Biochemist: The site has a proline on a loop, beside strands studded with charged residues. What are the target and the binder?

Structural biologist: The target is a KOW domain-containing protein from Gemmatimonadota, and the binder is an antibody Fv. Every structure and binding outcome here is computed, and none is measured.

Biochemist: Here is the target sequence: MANIDDCVPGRRARVLQTGVARVAGKTGTIVEVSRTRRPPTGPLKDRVTLDVPGHGEVAFNPADVEVLPDDA

And here is the starting Fv: VH: QVQLVQSGAEVKKPGSSVKVSCKASGGTSTAYSYNWVRQAPGQGLEWMGGINLVVGKANYAQKFQGRVTITADKSTSTAYMELSSLRSEDTAVYYCARTSTLIRLGESLEEVWGQGTTVTVSS VL: QSVLTQPPSASGTPGQRVTISCSGSSSDIDYLFFNWYQQLPGTAPKLLIYDDDDRPSGVPDRFSGSKSGTSASLAISGLQSEDEADYYCAAKYIIGARWVFGGGIKLTVL

Numbering runs sequentially along each chain. How do they meet?

Structural biologist: Heavy-chain CDR-H3 pairs with the target backbone at Val33 and Arg35, while CDR-H2 covers target Pro9 and Val31. Light-chain CDR-L2 faces target Arg38, Lys45 and Arg47. Each step is compared with the template, meaning the best design so far.

Biochemist: What does light-chain Y31D + D51F do?

Structural biologist: It comes out behind in the prediction. Light-chain Asp51, in CDR-L2, forms salt bridges with target Lys45 and Arg47. Phenylalanine keeps the backbone hydrogen bond to Lys45 and touches target Ser34, but cannot pair charges. That probably matters, although the CDR-L1 substitution, with no steady contact before or after, may contribute.

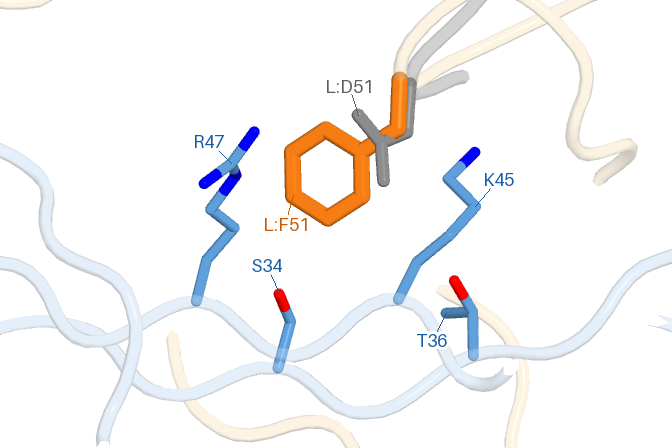
Light-chain D51F is shown with the old side chain gray, the new one orange, and target Ser34, Thr36, Lys45 and Arg47 blue. Only one of the repeated predictions is pictured each time, with dashes for its possible hydrogen bonds; some don't hold up in repeat predictions, and the text doesn't count them.

Biochemist: And light-chain Y31Q + D54H?

Structural biologist: The pair is expected to reduce affinity. In CDR-L2, histidine keeps aspartate's hydrogen bond to target Thr36 and reaches Arg37 and Pro39. However, target Lys45 loses its salt bridges to light-chain positions 51, 53 and 54, which may outweigh the new contacts. Light-chain position 31 stays uninvolved.

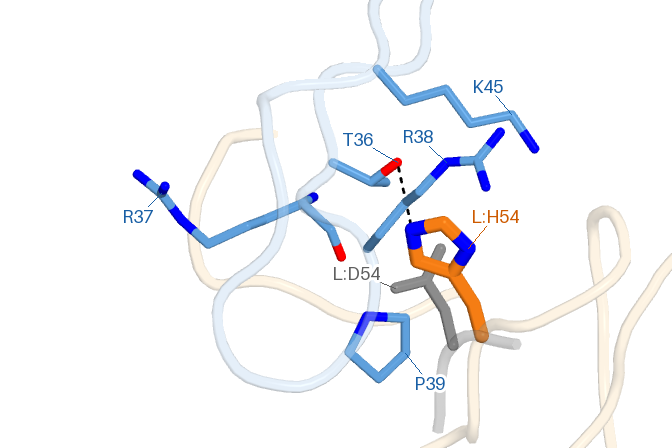
Light-chain D54H appears with target Thr36, Arg37, Pro39 and Lys45.

Biochemist: What about heavy-chain I103V?

Structural biologist: The prediction is essentially unchanged. Both residues rest against target Ser34 and form backbone hydrogen bonds with Val33 and Arg35. That pairing presumably has little need of isoleucine's extra carbon. The template keeps isoleucine.

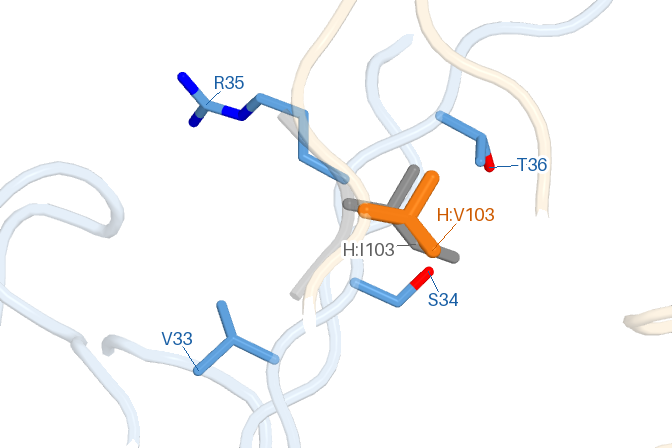
Heavy-chain I103V is drawn beside target Val33, Ser34 and Arg35.

Biochemist: Suppose it is part of heavy-chain V54Y + I103V?

Structural biologist: That scores below the template. Heavy-chain Val54, in CDR-H2, normally lies against target Pro9 and Val31. The model cannot place this variant reliably, so its contacts offer no explanation.

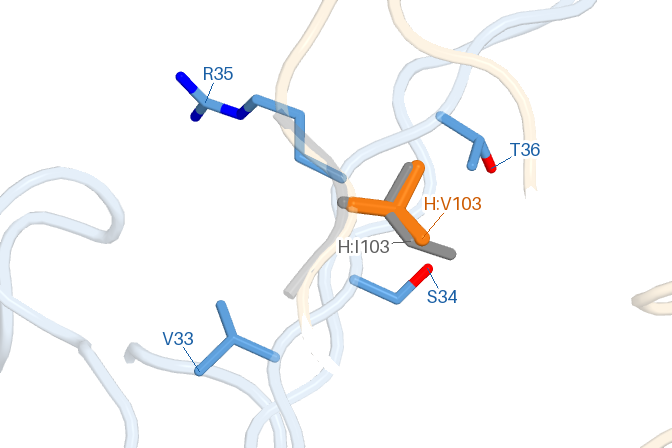
The heavy-chain I103V substitution is shown with target Val33 through Thr36.

Biochemist: How does heavy-chain L102Y + light-chain K92R fare?

Structural biologist: It comes out ahead in the prediction and becomes the template. In CDR-H3, tyrosine covers target Pro9 and Val33 as leucine does, and aromatic rings often suit proline. In CDR-L3, arginine keeps lysine's salt bridge to target Glu32 and also reaches Glu57. Light-chain Asp53 gains a salt bridge with target Arg38 too. Either substitution could be responsible.

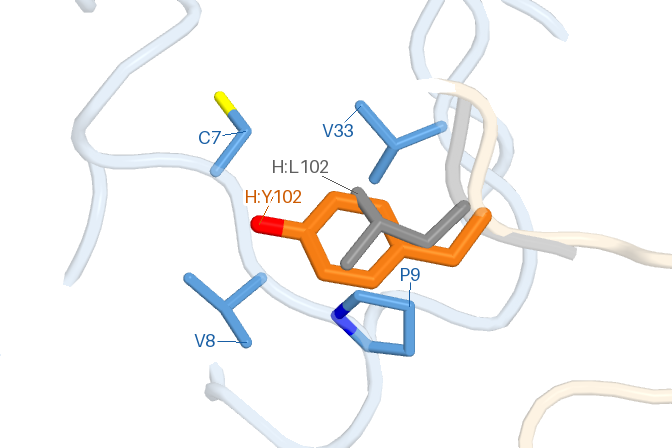
Heavy-chain L102Y appears with target Cys7, Val8, Pro9 and Val33.

Biochemist: From there, what does light-chain Y50H + D51Y give?

Structural biologist: The predicted effect is negative. Framework position 50 has no steady contact either way. Replacing light-chain Asp51 again removes salt bridges to target Lys45 and Arg47. The new tyrosine leans on Arg47, while light-chain Phe33 loses its contact there. An aromatic ring seems a poor exchange for the charge.

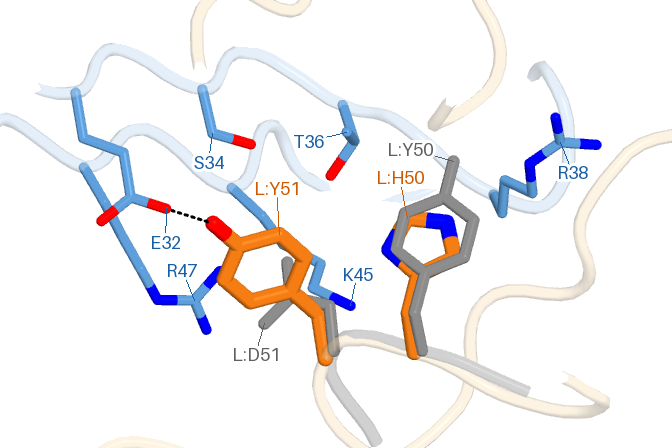
Light-chain Y50H + D51Y is drawn with target residues including Ser34, Lys45 and Arg47.

Biochemist: And heavy-chain Y102T?

Structural biologist: That variant is less likely to bind, by the model. Threonine hardly reaches target Pro9 and Val33, which tyrosine covers. Neighbouring CDR-H3 residues pick up contacts with target Thr36 and Cys7, apparently too little to replace a large side chain.

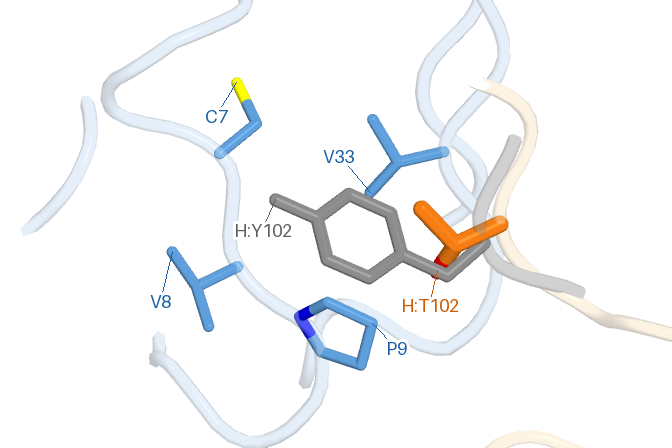
Heavy-chain Y102T is shown beside target Cys7, Val8, Pro9 and Val33.

Biochemist: What happens with heavy-chain V54A?

Structural biologist: It scores below the template. Alanine still meets target Val31 but loses Pro9, and heavy-chain Lys57 sits less snugly against target Asp51. Valine's branches probably help span this nonpolar patch.

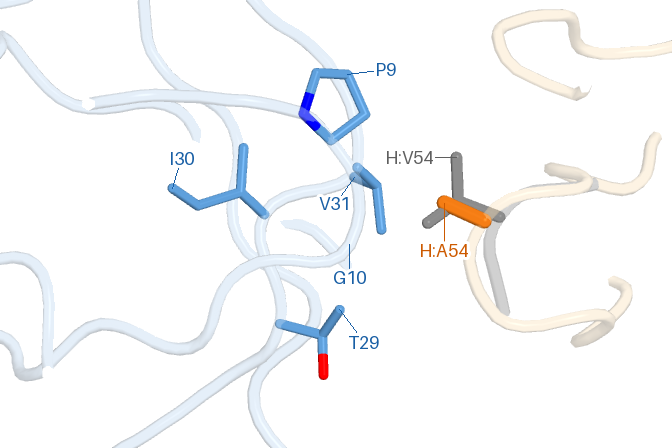
Heavy-chain V54A appears with target Pro9, Thr29 and Val31.

Biochemist: How about heavy-chain G56L + light-chain R92K?

Structural biologist: The prediction is about level, so the template stays. Neither residue at that CDR-H2 position holds a target contact, and lysine here pairs with target Glu32 and Glu57 just as arginine does. This hints that heavy-chain Tyr102 supplies the earlier gain, although the accompanying leucine prevents a clean comparison.

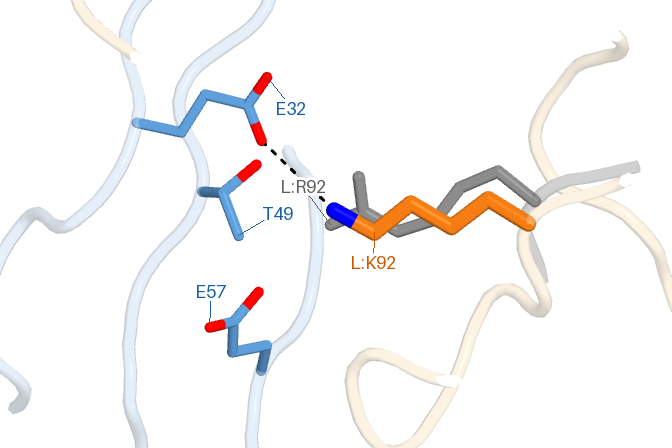
Light-chain R92K is drawn with target Glu32, Thr49 and Glu57.

Biochemist: What does heavy-chain V54Y do alone?

Structural biologist: Its predicted effect is neutral, and valine stays. Tyrosine preserves contact with target Pro9 and Val31. Nearby, heavy-chain Lys57 loses its salt bridge to target Asp51, while heavy-chain Asn59 gains a hydrogen bond to target Glu57, perhaps an even trade. Bulk alone therefore seems not to explain the earlier result with I103V, which uses a different template.

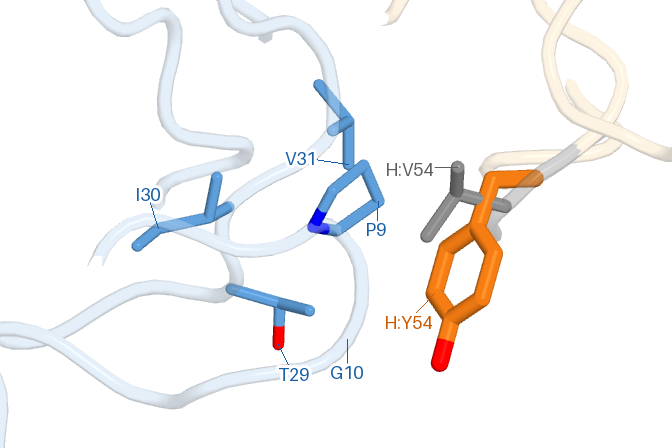
Heavy-chain V54Y is shown with target Pro9, Thr29 and Val31.

Biochemist: And heavy-chain K57T + light-chain F33S?

Structural biologist: Together they are expected to reduce affinity. In CDR-H2, threonine gives up lysine's salt bridge to target Asp51. In CDR-L1, serine only grazes target Arg47, where phenylalanine offers a broad face. Light-chain Asp51 also loses its salt bridge to target Lys45. Any of these losses could count.

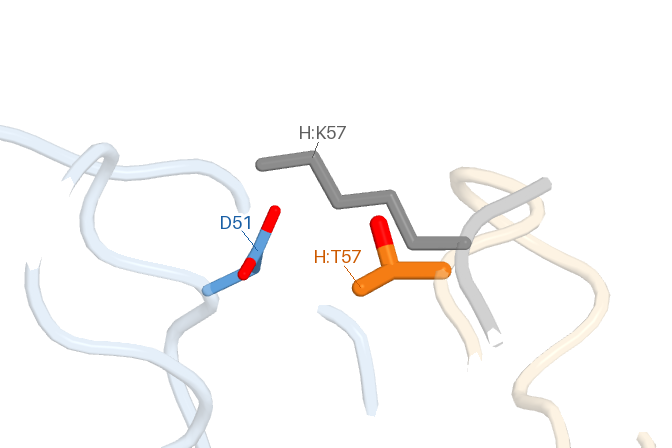
Heavy-chain K57T appears beside target Asp51.

Biochemist: What about heavy-chain V54K?

Structural biologist: It comes out far behind in the prediction. Lysine keeps target Pro9 but loses Val31. Since alanine costs less and tyrosine is tolerated, the likely problem is a charge placed against a nonpolar surface without a partner.

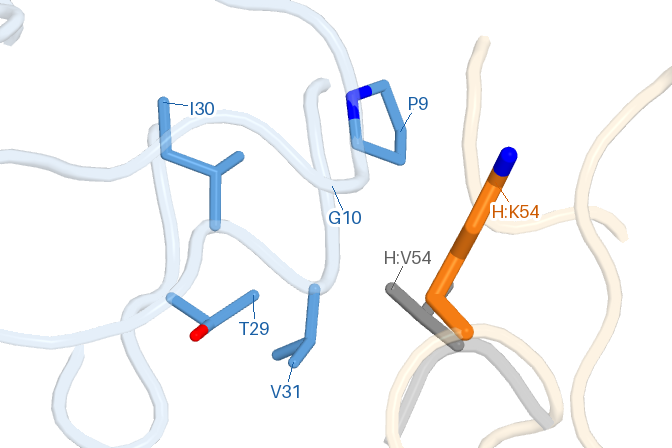
Heavy-chain V54K is drawn with target Pro9, Gly10 and Val31.

Biochemist: Where does heavy-chain T101F + light-chain D54Q land?

Structural biologist: It scores far below the template. In CDR-H3, phenylalanine keeps threonine's contacts with target Glu32 and Val33, but heavy-chain Asn52 loses its hydrogen bond to the target Val31 backbone. Glutamine merely touches target Thr36, without aspartate's hydrogen bond or its salt bridge to Lys45, and neighbouring CDR-L2 bonds to Lys45 go too. Both regions seem disturbed, so the cost cannot be assigned to one substitution.

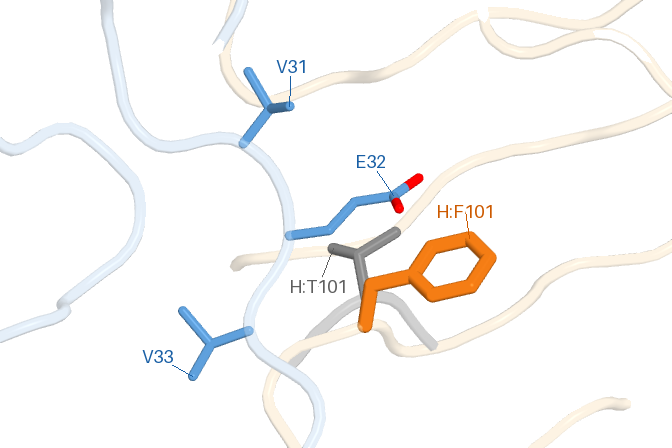
Heavy-chain T101F is shown with target Val31, Glu32 and Val33.

Biochemist: And light-chain D54N by itself?

Structural biologist: This step is expected to enhance affinity, and it becomes the template. Asparagine trades the bonds to target Thr36 and Lys45 for a hydrogen bond to the Arg37 backbone, while light-chain Asp53 settles against target Pro39. Unlike in the histidine and glutamine variants, the neighbouring aspartates keep their salt bridges to Lys45, which may make the trade worthwhile.

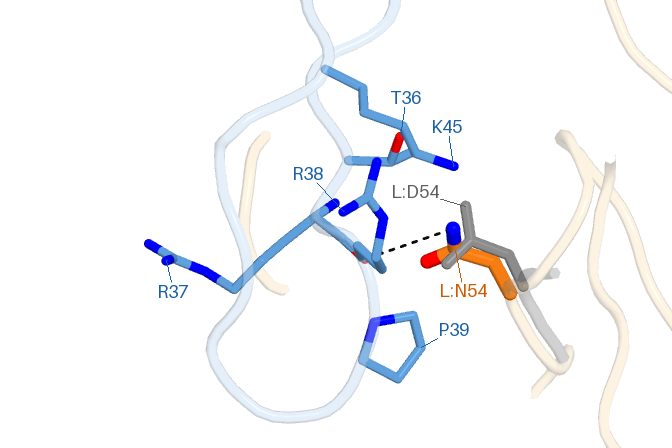
Light-chain D54N appears with target Thr36, Arg37, Pro39 and Lys45.

Biochemist: What follows from heavy-chain A31Y + light-chain Y31I?

Structural biologist: The predicted effect is positive, and both join the template. In CDR-H1, tyrosine reaches target Pro9, where alanine has no steady contact, and heavy-chain Tyr102 now touches target Val8. Fuller burial of that loop is a plausible cause. The light-chain position has no steady contact either way, though an indirect contribution is possible.

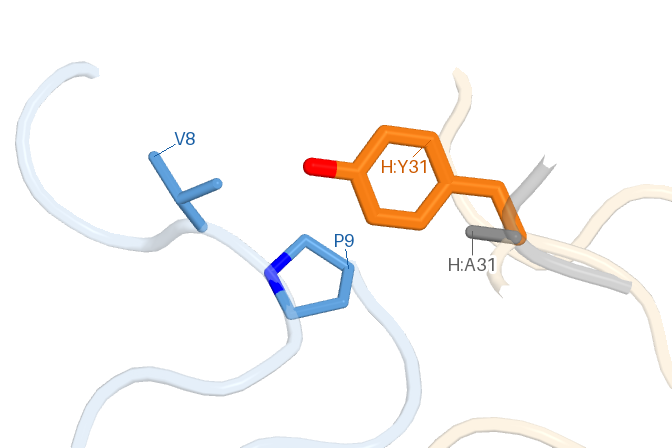
Heavy-chain A31Y is drawn beside target Val8 and Pro9.

Biochemist: How does light-chain N54R + I94P compare?

Structural biologist: By the model, it is less likely to bind. Arginine hydrogen-bonds to target Thr36 but loses the Arg37 backbone, and light-chain Asp53 leaves target Pro39. Positive charge may also be unwelcome beside this basic stretch. In CDR-L3, proline retains the backbone bond to target Ala59, so the contacts reveal no cost there.

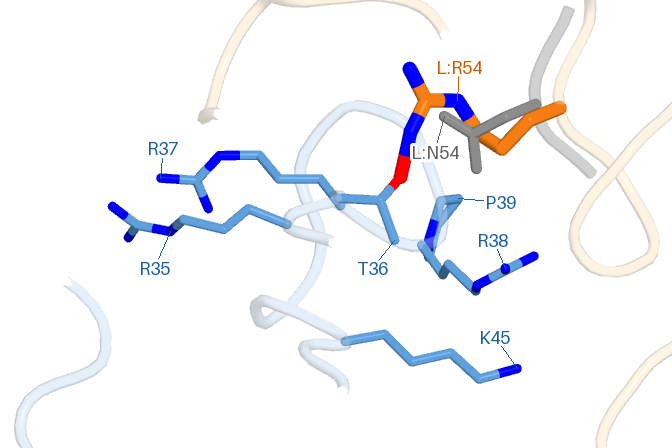
Light-chain N54R is shown with target Arg35 through Pro39 and Lys45.

Biochemist: And heavy-chain Y31R + light-chain I95P?

Structural biologist: The predicted effect is strongly negative. Arginine abandons target Pro9 and only brushes Val8, which heavy-chain Tyr102 also loses. In CDR-L3, proline gives up isoleucine's contact with target Val58 and scarcely meets His55 and Glu57. Lost nonpolar contact in either place could explain the drop.

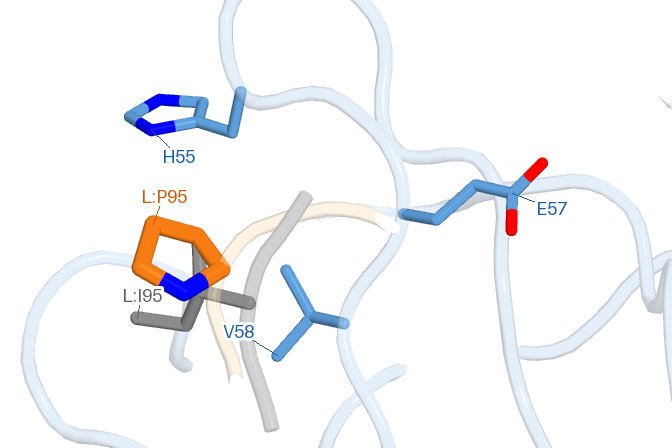
Light-chain I95P appears with target His55, Glu57 and Val58.

Biochemist: Which design ranks highest overall?

Structural biologist: The one carrying heavy-chain A31Y + L102Y and light-chain Y31I + D54N + K92R, which comes out far ahead of the start in the prediction. Its sequence is: VH: QVQLVQSGAEVKKPGSSVKVSCKASGGTSTYYSYNWVRQAPGQGLEWMGGINLVVGKANYAQKFQGRVTITADKSTSTAYMELSSLRSEDTAVYYCARTSTYIRLGESLEEVWGQGTTVTVSS VL: QSVLTQPPSASGTPGQRVTISCSGSSSDIDILFFNWYQQLPGTAPKLLIYDDDNRPSGVPDRFSGSKSGTSASLAISGLQSEDEADYYCAARYIIGARWVFGGGIKLTVL

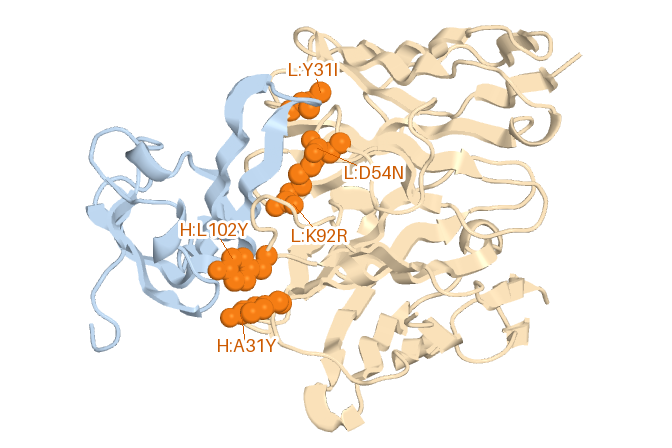
The final complex is shown with the target pale blue, the binder pale orange, and side chains that differ from the start as orange spheres.

Biochemist: So what does this target want from a binder?

Structural biologist: The predictions favor nonpolar cover around target Pro9, with tyrosines at heavy-chain positions 31 and 102, and valine or tyrosine at heavy-chain 54. Heavy-chain Thr101 and Ile103 supply backbone pairing, with valine tolerated at 103, while CDR-L3 follows target Glu57 to Ala59.

They also favor matched charges: light-chain Asp51 for target Lys45 and Arg47, arginine or lysine at light-chain 92 for target Glu32, and probably heavy-chain Lys57 for target Asp51. At light-chain 54, neutral asparagine fares best.

The model argues against lysine or alanine at heavy-chain 54 and threonine at heavy-chain 102. On the weaker evidence of paired substitutions, it also disfavors aromatics at light-chain 51 or heavy-chain 101, arginine at heavy-chain 31 or light-chain 54, serine at light-chain 33, and proline at light-chain 95.